The target, an Spx/MgsR family transcriptional regulator from Eubacteriales, posed a problem of mixed chemistry. At a site formed by helices and adjoining loops, aromatic and aliphatic side chains lay among acidic ones. A binder covering such a surface must shield the nonpolar groups from water while compensating any charged groups that it buries along with them.

Target sequence: MNIQIFGGGKNFDVKKAERYFKERRIPVQRVDLFEKGLSKGELRAVCRALGSAEALVDTAAKAKETVIWFQHTAEEDREAFLLEHPEILRQPIVRNGAQATVGYQPEVWKNWA

Starting antibody Fv: VH: QVQLQESGPGLVKPSETLSLTCTVSGFSSQIPMLHWVRQAPGKGLEWLGVIFTSGYTSYNTPFTSRLTISVDTSKNQFSLKLSSVTAADTAVYYCARQDFSTLMHWGQGTLVTVSS VL: EIVLTQSPDFQSVTPKEKVTITCRASQSVRNHLHWYQQKPDQSPKLLIKHASTLQSGIPSRFSGSGSGTDFTLTINSLEAEDAATYYCQQDLTWSLTFGQGTKLEIK

Structure prediction before any mutation:
């Protein structure tokens, strides 16, 4: 397993995800979305695992106009958009190589090899 | 290339409604949103509001009672109406589109003078 | 509402001088601070986005720095064509605001 957790340091579900893997003695690379953030390659990999860039968007985000802007953004520009606007990303983003989830997903993680 | 052009009457009487149009042109001219910004003579820039092509608007607080921004997607046109104008509304009016997070593409601006 | 305060309001400068303009935000805008140049009778022109990213086609004598609440635009060797009014602008929130402007004139 090669686990990356992307999210903000104050997010409860990010903390819960960190605890889930720590309790199972699985090493984790923790990346702050609002400092280093996702690289272009990392975001593309997560979007492919989830099937779309839209899957990463928190439609209830505080920045509702930014969510609306994303929805009006052409498909080919959406990944670049999310690199510039981490405030509308769902958290946590959890990656295991070619696999990925958004949110607290222990039922998915328990089946990862 | 996307180009923006403001148009409308250059003179408006006090208490009447200022009405402007921003026409979007160019080969790939679909834009998701448009801002309106104004500048009184010798003064700074003042953001008025934004509209998305869905019709969603967000207005600067002092203007919420007087300002209406609209879009006609069939004509690729955005409109601004500012009601009950006074001399304080005399300004150059700009439309602008945003490149992800900046006002990167501005129209040429059109002067509107409010005078009897 | 996030208020942007520029300093100075006006500066008369000699060509080849280094010029520094500051912008202070009333609360953190992280790196969502942009700099525009406006010459008389022209539309504003974007110089710097996200505090420090120089726009394509802008001379390298322009640079920006800062994050959070304190930002600086620097012109390292002023040229006559740089006489203009400079604005900072934030878009962290959808109540976009501009600084009041800094007018630069050539002596």
């Amino acid at each position: 397993m090669n686990i990356q957790i992307f999210g903000g340091g104050k997010n409860f579900d990010v903390k819960k995800a960190e605890r889930y893997f720590k309790e199972r003695r699985i090493p984790v690379q923790r990346v702050d979305l609002f400092e280093k953030g996702l690289s272009k390659g990392e975001l593309r990999a997560v979007c492919r695992a989830l099937g779309s860039a839209e899957a990463l968007v928190d439609t209830a985000a505080k920045a509702k106009e930014t969510v609306i802007w994303f929805q009006h953004t052409a498909e080919e520009d959406r990944e670049a958009f999310l690199l510039e606007h981490p405030e509308i990303l769902r958290q946590p983003i959890v990656r295991n190589g070619a696999q990925a989830t958004v949110g607290y997903q222990p039922e998915v993680w328990k089946n990862w090899a | 290339q996307v180009q923006l052009q403001e148009s409308g009457p250059g003179l408006v009487k006090p208490s009447e409604t200022l009405s402007l149009t921003c026409t979007v042109s160019g080969f790939s001219s679909q834009i998701p949103m448009l801002h309106w910004v104004r500048q009184a003579p010798g003064k700074g820039l003042e953001w008025l509001g934004v509209i998305f092509t869905s019709g969603y608007t967000s207005y600067n607080t002092p203007f919420t009672s007087r300002l209406t921004i609209s879009v006609d997607t069939s004509k690729n046109q955005f409109s601004l109406k500012l009601s009950s104008v006074t001399a304080a509304d005399t300004a150059v009016y700009y439309c602008a589109r945003q490149d992800f997070s900046t006002l990167m593409h501005w129209g040429q601006g059109t002067l509107v003078t409010v005078s009897s | 509402e996030i208020v942007l305060t520029q300093s100075p309001d006006f500066q008369s400068v000699t060509p080849k001088e280094k010029v520094t303009i500051t912008c202070r935000a009333s609360q953190s805008v992280r790196n969502h601070l942009h700099w525009y140049q406006q010459k008389p009778d022209q539309s504003p022109k974007l110089l710097i986005k996200h505090a420090s990213t120089l726009q394509s086609g802008i001379p390298s004598r322009f640079s920006g720095s800062g994050s959070g609440t304190d930002f600086t635009l620097t012109i390292n060797s002023l040229e006559a064509e740089d006489a203009a009014t400079y604005y900072c602008q934030q878009d962290l929130t959808w109540s976009l605001t501009f600084g009041q402007g800094t007018k630069l004139e050539i002596k």

All structures and effects on binding described here were computed, and none was measured in an experiment. Binder residues carry H: for the heavy chain or L: for the light chain, target residues carry no prefix, and numbering runs sequentially along each chain. Each variant was made from the running best, initially the starting Fv, and compared with it.

## Variant 1: H:Q98L/H:F100L

In CDR-H3, H:Q98 lay against W69, while H:F100 touched W69, D77 and F81. With leucine at both positions, the complex was predicted to be more stable, and this variant became the running best.

H:L98 still met W69, but H:L100 kept only D77. The binder shifted, bringing L:H32 onto E84 and L:W94 onto I68 while giving up some heavy-chain contacts with I68 and H72. Leucine may have suited the tryptophan ring better than a polar amide did, although neither mutation was tested alone.

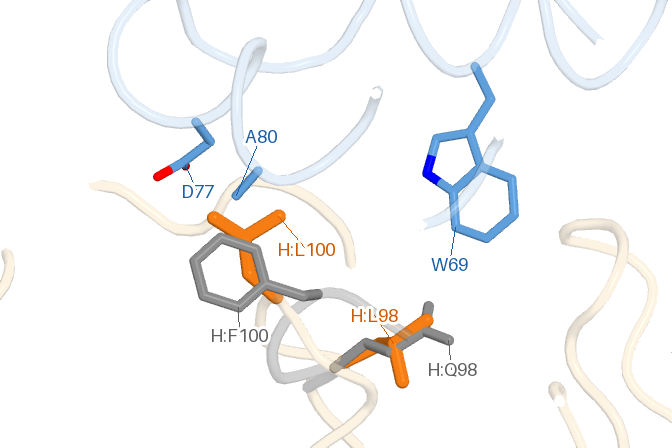
H:Q98L/H:F100L near W69, D77 and A80, with the old binder laid onto the new pose, old side chains gray, new ones orange and target residues blue. In every panel, a dashed line is a polar contact in that particular model; a bond that most other predictions lack is treated as absent in the text.

## Variant 2: H:M33D/H:F52Y

H:M33 in CDR-H1 rested on W69, and H:F52 in CDR-H2 touched W69 and H72. With H:M33D/H:F52Y, the binder was predicted to hold the target far less firmly, and the running best stood.

No reliable pose emerged, so there were no contacts to interpret. Placing a carboxylate where methionine had covered an aromatic ring could have been costly, as could accommodating the added hydroxyl.

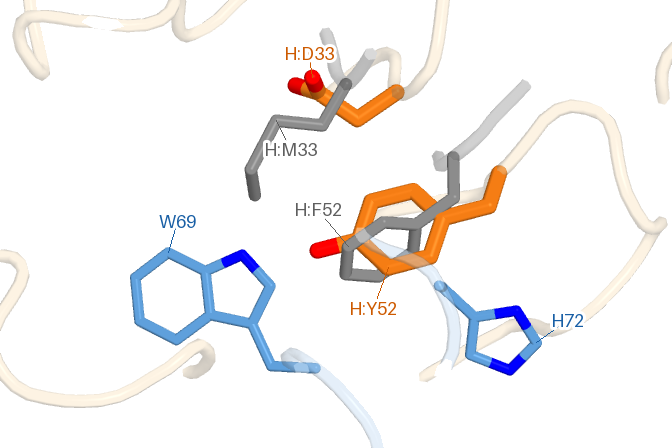
H:M33D/H:F52Y with target residues W69 and H72.

## Variant 3: H:F52V/L:H32S

Two rings were replaced by small side chains: H:F52, against W69 and H72, and L:H32 in CDR-L1, which touched E84 and hydrogen-bonded to its backbone. The pair made predicted binding much stronger and was carried forward.

H:V52 retained H72, and L:S32 only grazed E84. H:P32 returned to H72 and H:Y56 engaged E65, although H:L100 left D77 and L:R30 lost its salt bridge to E87. Smaller side chains perhaps let their neighbours settle more favorably, but the gain could not be assigned to either mutation.

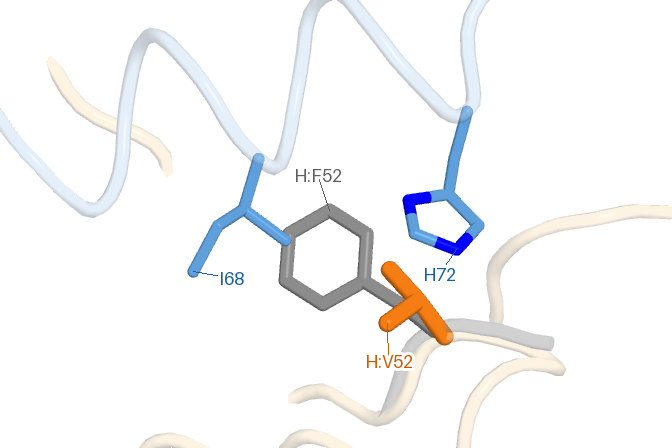
H:F52V near I68 and H72, with the old binder laid onto the new pose.

## Variant 4: H:L103R

H:L103 in CDR-H3 had no persistent contact with the target. The computed verdict on H:L103R was an improved binder, which became the running best.

The arginine formed a salt bridge with E84. L:H50 also gained a hydrogen bond to E84, H:L100 regained D77, and L:R30 again paired with E87. A long, positive side chain probably helped by reaching an acid that leucine could not engage.

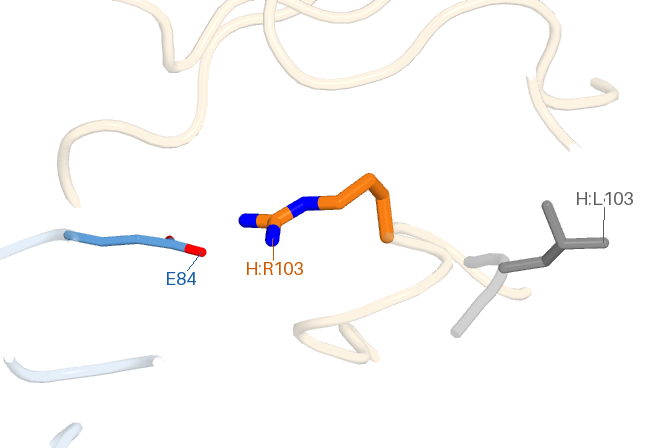
H:L103R beside E84, with the old binder laid onto the new pose.

## Variant 5: H:P32T/L:W94N

H:P32 in CDR-H1 leaned on H72. L:W94 in CDR-L3 covered E65, I68 and W69 and donated a hydrogen bond to E65. Once the binder acquired H:P32T/L:W94N, the modelled complex was far less stable, and the pair was dropped.

H:T32 kept H72 and added a hydrogen bond to its backbone. L:N94, however, touched only W69, and H:S58 lost a hydrogen bond to E65. Removal of the broad indole ring seemed the likelier cause.

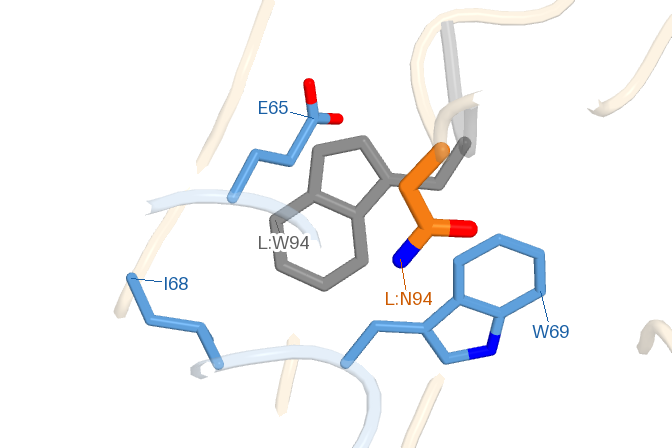
L:W94N with target residues E65, I68 and W69.

## Variant 6: H:Y56F/H:R103I

H:Y56 in CDR-H2 lay across E65 and I68 and hydrogen-bonded to E65, while H:R103 paired with E84. With H:Y56F/H:R103I, the binder was expected to grip the target much less firmly, so neither mutation was kept.

H:F56 touched only I68, and H:I103 made no lasting contact. The bond from L:H50 to E84 and the contact of H:L98 with W69 also disappeared. Both mutations removed a partner for a glutamate, which plausibly accounted for the loss, though their shares were unknown.

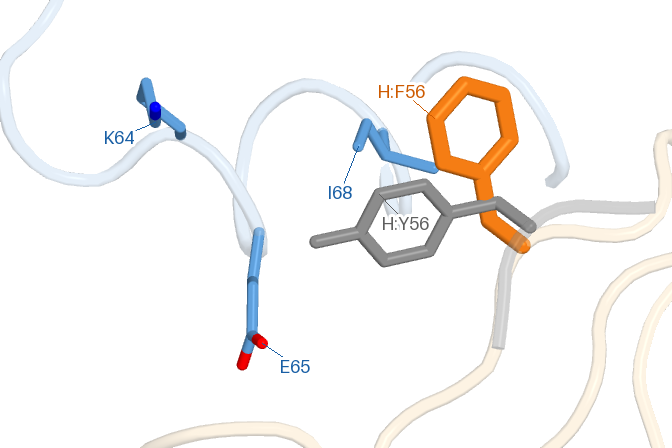
H:Y56F with target residues K64, E65 and I68.

## Variant 7: H:V52T

H:V52 sat against H72. Changing it to threonine made essentially no difference to predicted binding, and valine stayed.

H:T52 preserved the contact, and H:M33 now reached H72 as well. Threonine has nearly the shape of valine, with a hydroxyl replacing a methyl group, so compact shape apparently mattered more here than a wholly nonpolar surface.

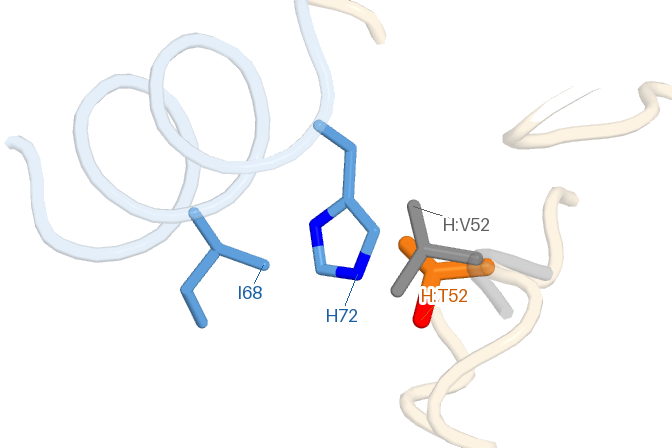
H:V52T beside I68 and H72 of the target.

## Variant 8: H:Y56I/L:D91R

H:Y56 engaged E65 and I68, whereas L:D91 in CDR-L3 merely brushed W69. The prediction for H:Y56I/L:D91R was a severely impaired binder, leaving the running best unchanged.

H:I56 kept I68 but lost E65, as did H:S58, and H:L98 left W69. L:R91 only skimmed W69 and H85. H:R103 exchanged E84 for salt bridges with E76 and D77. The new ion pairs seemingly could not offset the lost interactions, a reminder that added salt bridges need not improve an interface.

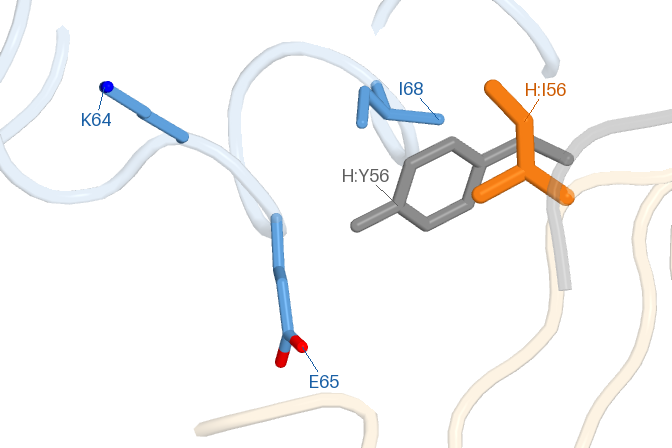
H:Y56I with target residues K64, E65 and I68.

## Variant 9: H:L100W/L:W94N

H:L100 rested on D77 and F81, and L:W94 spanned E65, I68 and W69. Given H:L100W/L:W94N, the complex was predicted to be much less stable, and the variant was set aside.

H:W100 spread over W69, D77, A80, F81 and E84, but H:R103 lost its salt bridge and H:S54 left H72. L:N94 gave up I68 and the hydrogen bond to E65. The bulkier residue at H:100 may have disturbed its neighbours, but L:W94N had already accompanied a large loss, so H:L100W could not be judged separately.

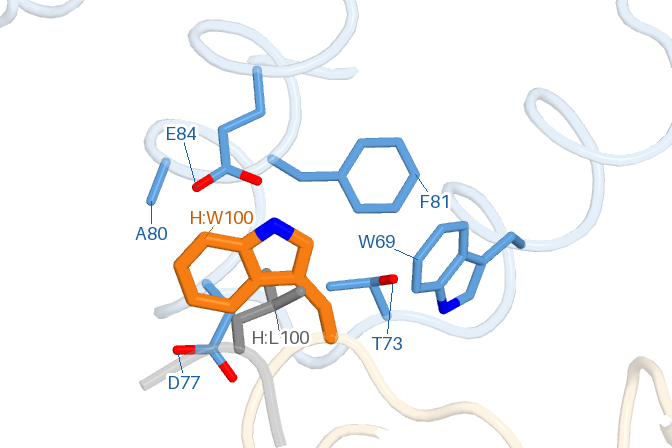
H:L100W among target residues W69, T73, D77, A80, F81 and E84.

## Variant 10: H:S54T/L:W94Y

H:S54 in CDR-H2 touched and hydrogen-bonded to H72, while L:W94 bonded to E65 at the edge of I68 and W69. With H:S54T/L:W94Y, the modelled binder held the target less firmly and was not retained.

Both new residues preserved the packing but lost those hydrogen bonds. E65 turned from H:Y56 and H:S58 to new partners, L:T93 and L:S95. The decline was milder than in the variants carrying L:W94N, suggesting that an aromatic ring supplied part of what tryptophan offered.

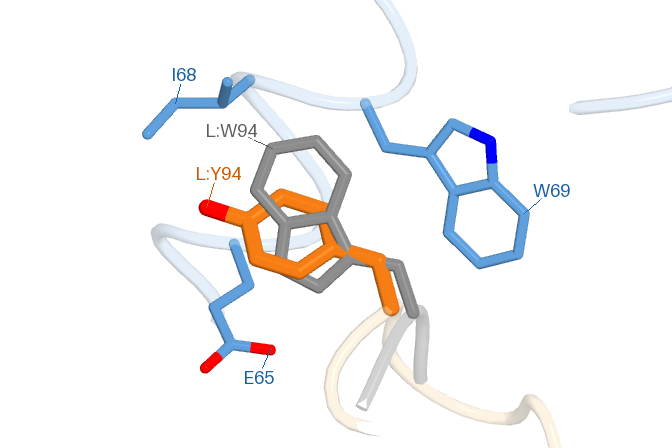
L:W94Y with target residues E65, I68 and W69.

## Variant 11: H:P32S/H:V52T

H:P32 and H:V52 both bordered H72. H:P32S/H:V52T left computed binding about the same, and the running best remained in place.

Both replacements still touched H72, and H:S32 hydrogen-bonded to its backbone. H:M33 gained packing against H72 as H:S54 lost it. Small polar residues appeared acceptable at the mutated positions, which supported reading the loss in variant 5 as mainly an effect of L:W94N.

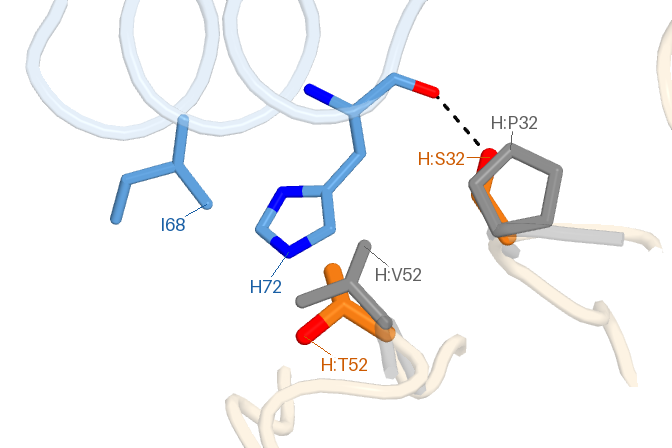
H:P32S/H:V52T near I68 and H72 of the target.

## Variant 12: H:S54Q/L:W94Q

Glutamine replaced H:S54, a hydrogen-bond partner of H72, and L:W94, which covered E65, I68 and W69. The computed verdict was a greatly impaired binder, and both mutations were discarded.

H:Q54 touched H72 without bonding to it, L:Q94 reached only W69, and H:S58 released E65. Although glutamine can donate hydrogen bonds, its flexible chain probably reproduced neither the short reach of serine nor the flat surface of tryptophan.

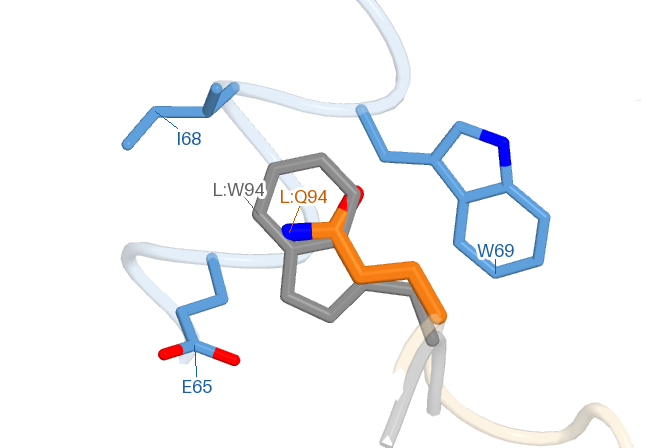
L:W94Q with target residues E65, I68 and W69.

## Variant 13: L:T93V

L:T93 in CDR-L3 made only glancing contact with W69. After L:T93V, the complex was expected to be about as stable as before, and threonine was kept.

Valine was equally peripheral. The swap preserved shape, and the hydroxyl presumably contributed little in this pose.

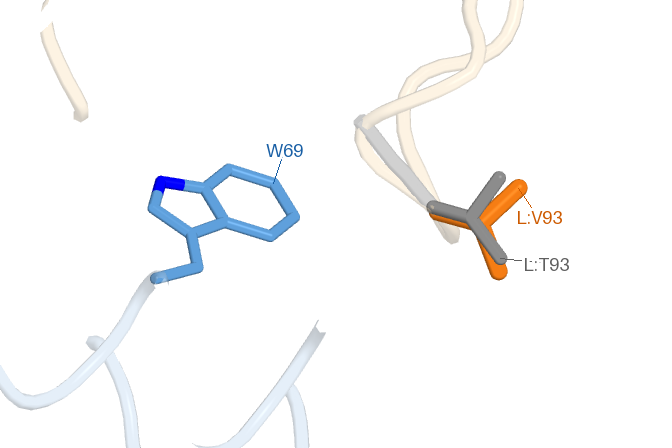
L:T93V near W69 of the target.

## Variant 14: L:D91I

L:D91 likewise scarcely reached W69. With L:D91I, the binder was predicted to hold the target less firmly, so aspartate remained.

Isoleucine made the same marginal contact, but elsewhere H:R103 lost its salt bridge to E84, L:R30 its hydrogen bond to the E84 backbone, and H:S54 its packing against H72. The aspartate may have acted indirectly, helping to position other binder side chains.

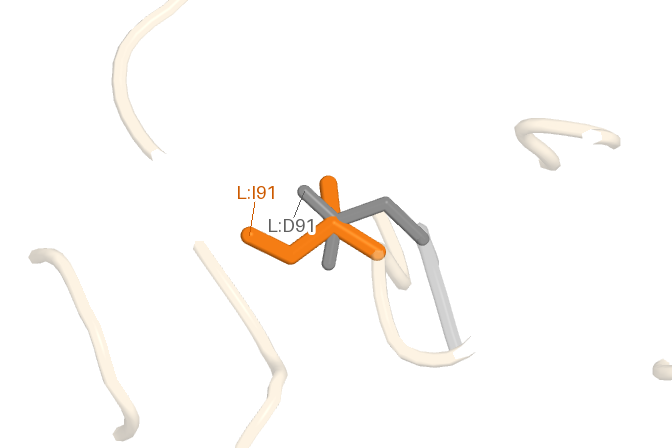
L:D91I, with no target residue close enough to be drawn.

## Variant 15: H:R103N/L:R30Q

H:R103 paired with E84, while L:R30 in CDR-L1 paired with E87 and bonded to the E84 backbone. H:R103N/L:R30Q made predicted binding far weaker and was not carried forward.

The variant could not be placed on the target with confidence. Neutral amides cannot form salt bridges, so lost charge complementarity was a reasonable inference, although the cost of each mutation was unresolved.

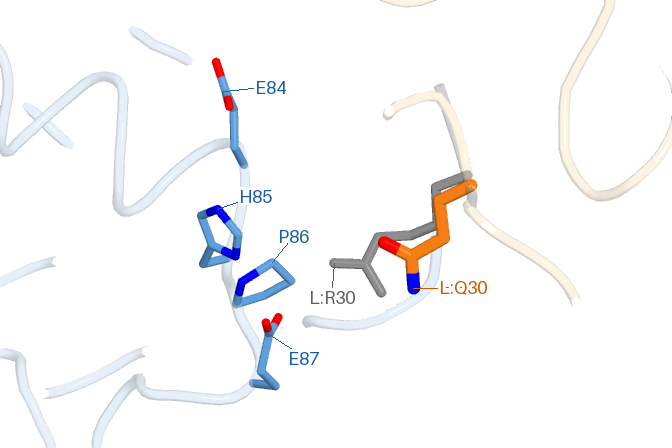
L:R30Q near E84, H85, P86 and E87, with the variant laid onto the earlier design's pose.

## Variant 16: H:M33E/L:D91G

H:M33 lay against W69, which L:D91 only brushed. The H:M33E/L:D91G variant was computed to be a much poorer binder, and the running best was unchanged.

The pose moved, and both new residues had only slight contact with W69. H:L98 lost W69, and H:P32 and H:S54 no longer packed against H72, although the backbone of L:L92 bonded to H85. As in variant 2, an acid at H:33 may have been ill suited to an aromatic patch on an acidic surface, but glycine could also have loosened CDR-L3.

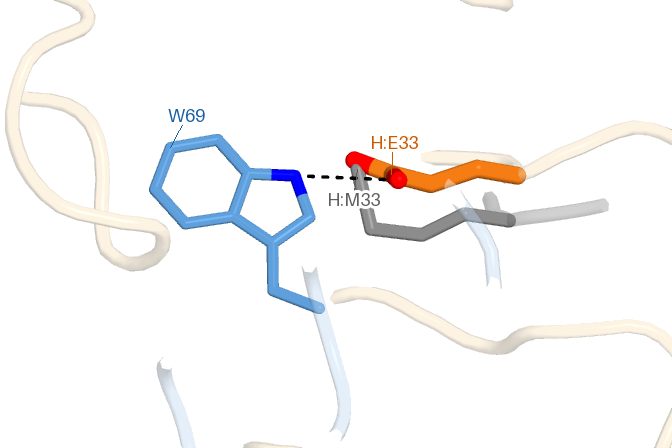
H:M33E beside W69 of the target.

## The resulting design

The best design overall was variant 4, carrying H:F52V/H:Q98L/H:F100L/H:L103R/L:H32S. It was predicted to bind far better than the starting Fv, and its interface was modelled with confidence.

Final sequence: VH: QVQLQESGPGLVKPSETLSLTCTVSGFSSQIPMLHWVRQAPGKGLEWLGVIVTSGYTSYNTPFTSRLTISVDTSKNQFSLKLSSVTAADTAVYYCARLDLSTRMHWGQGTLVTVSS VL: EIVLTQSPDFQSVTPKEKVTITCRASQSVRNSLHWYQQKPDQSPKLLIKHASTLQSGIPSRFSGSGSGTDFTLTINSLEAEDAATYYCQQDLTWSLTFGQGTKLEIK

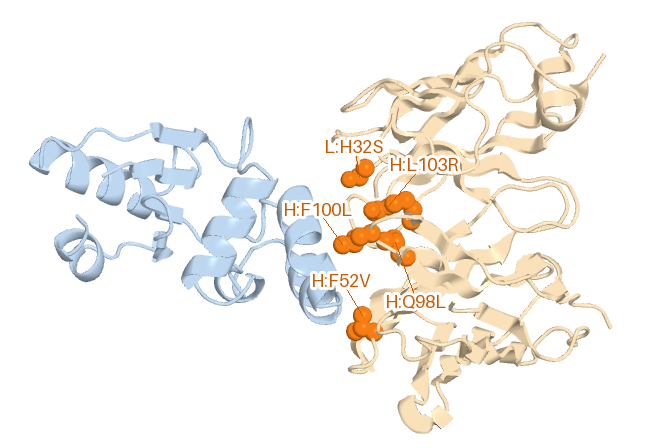
The whole final complex, with the target pale blue, the binder pale orange and side chains that differ from the start as orange spheres.

The predictions favored nonpolar cover for the target's hydrophobic residues: L:W94 across I68 and W69, H:M33 and H:L98 on W69, and H:L100 on F81. They also favored hydrogen-bond donors for E65, supplied by L:W94, H:Y56 and H:S58, and arginines at H:103 and L:30 for E84 and E87, with L:H50 assisting at E84. Around H72, compact residues fared well: proline or serine at H:32, valine or threonine at H:52, and a hydrogen-bonding serine at H:54.

The predictions disfavored replacing L:D91, despite its minimal contact with the target. They also argued against acids at H:33, smaller substitutes for L:W94, removal of the H:Y56 hydroxyl and loss of the arginines, with the caution that each of these changes was tested only alongside another mutation.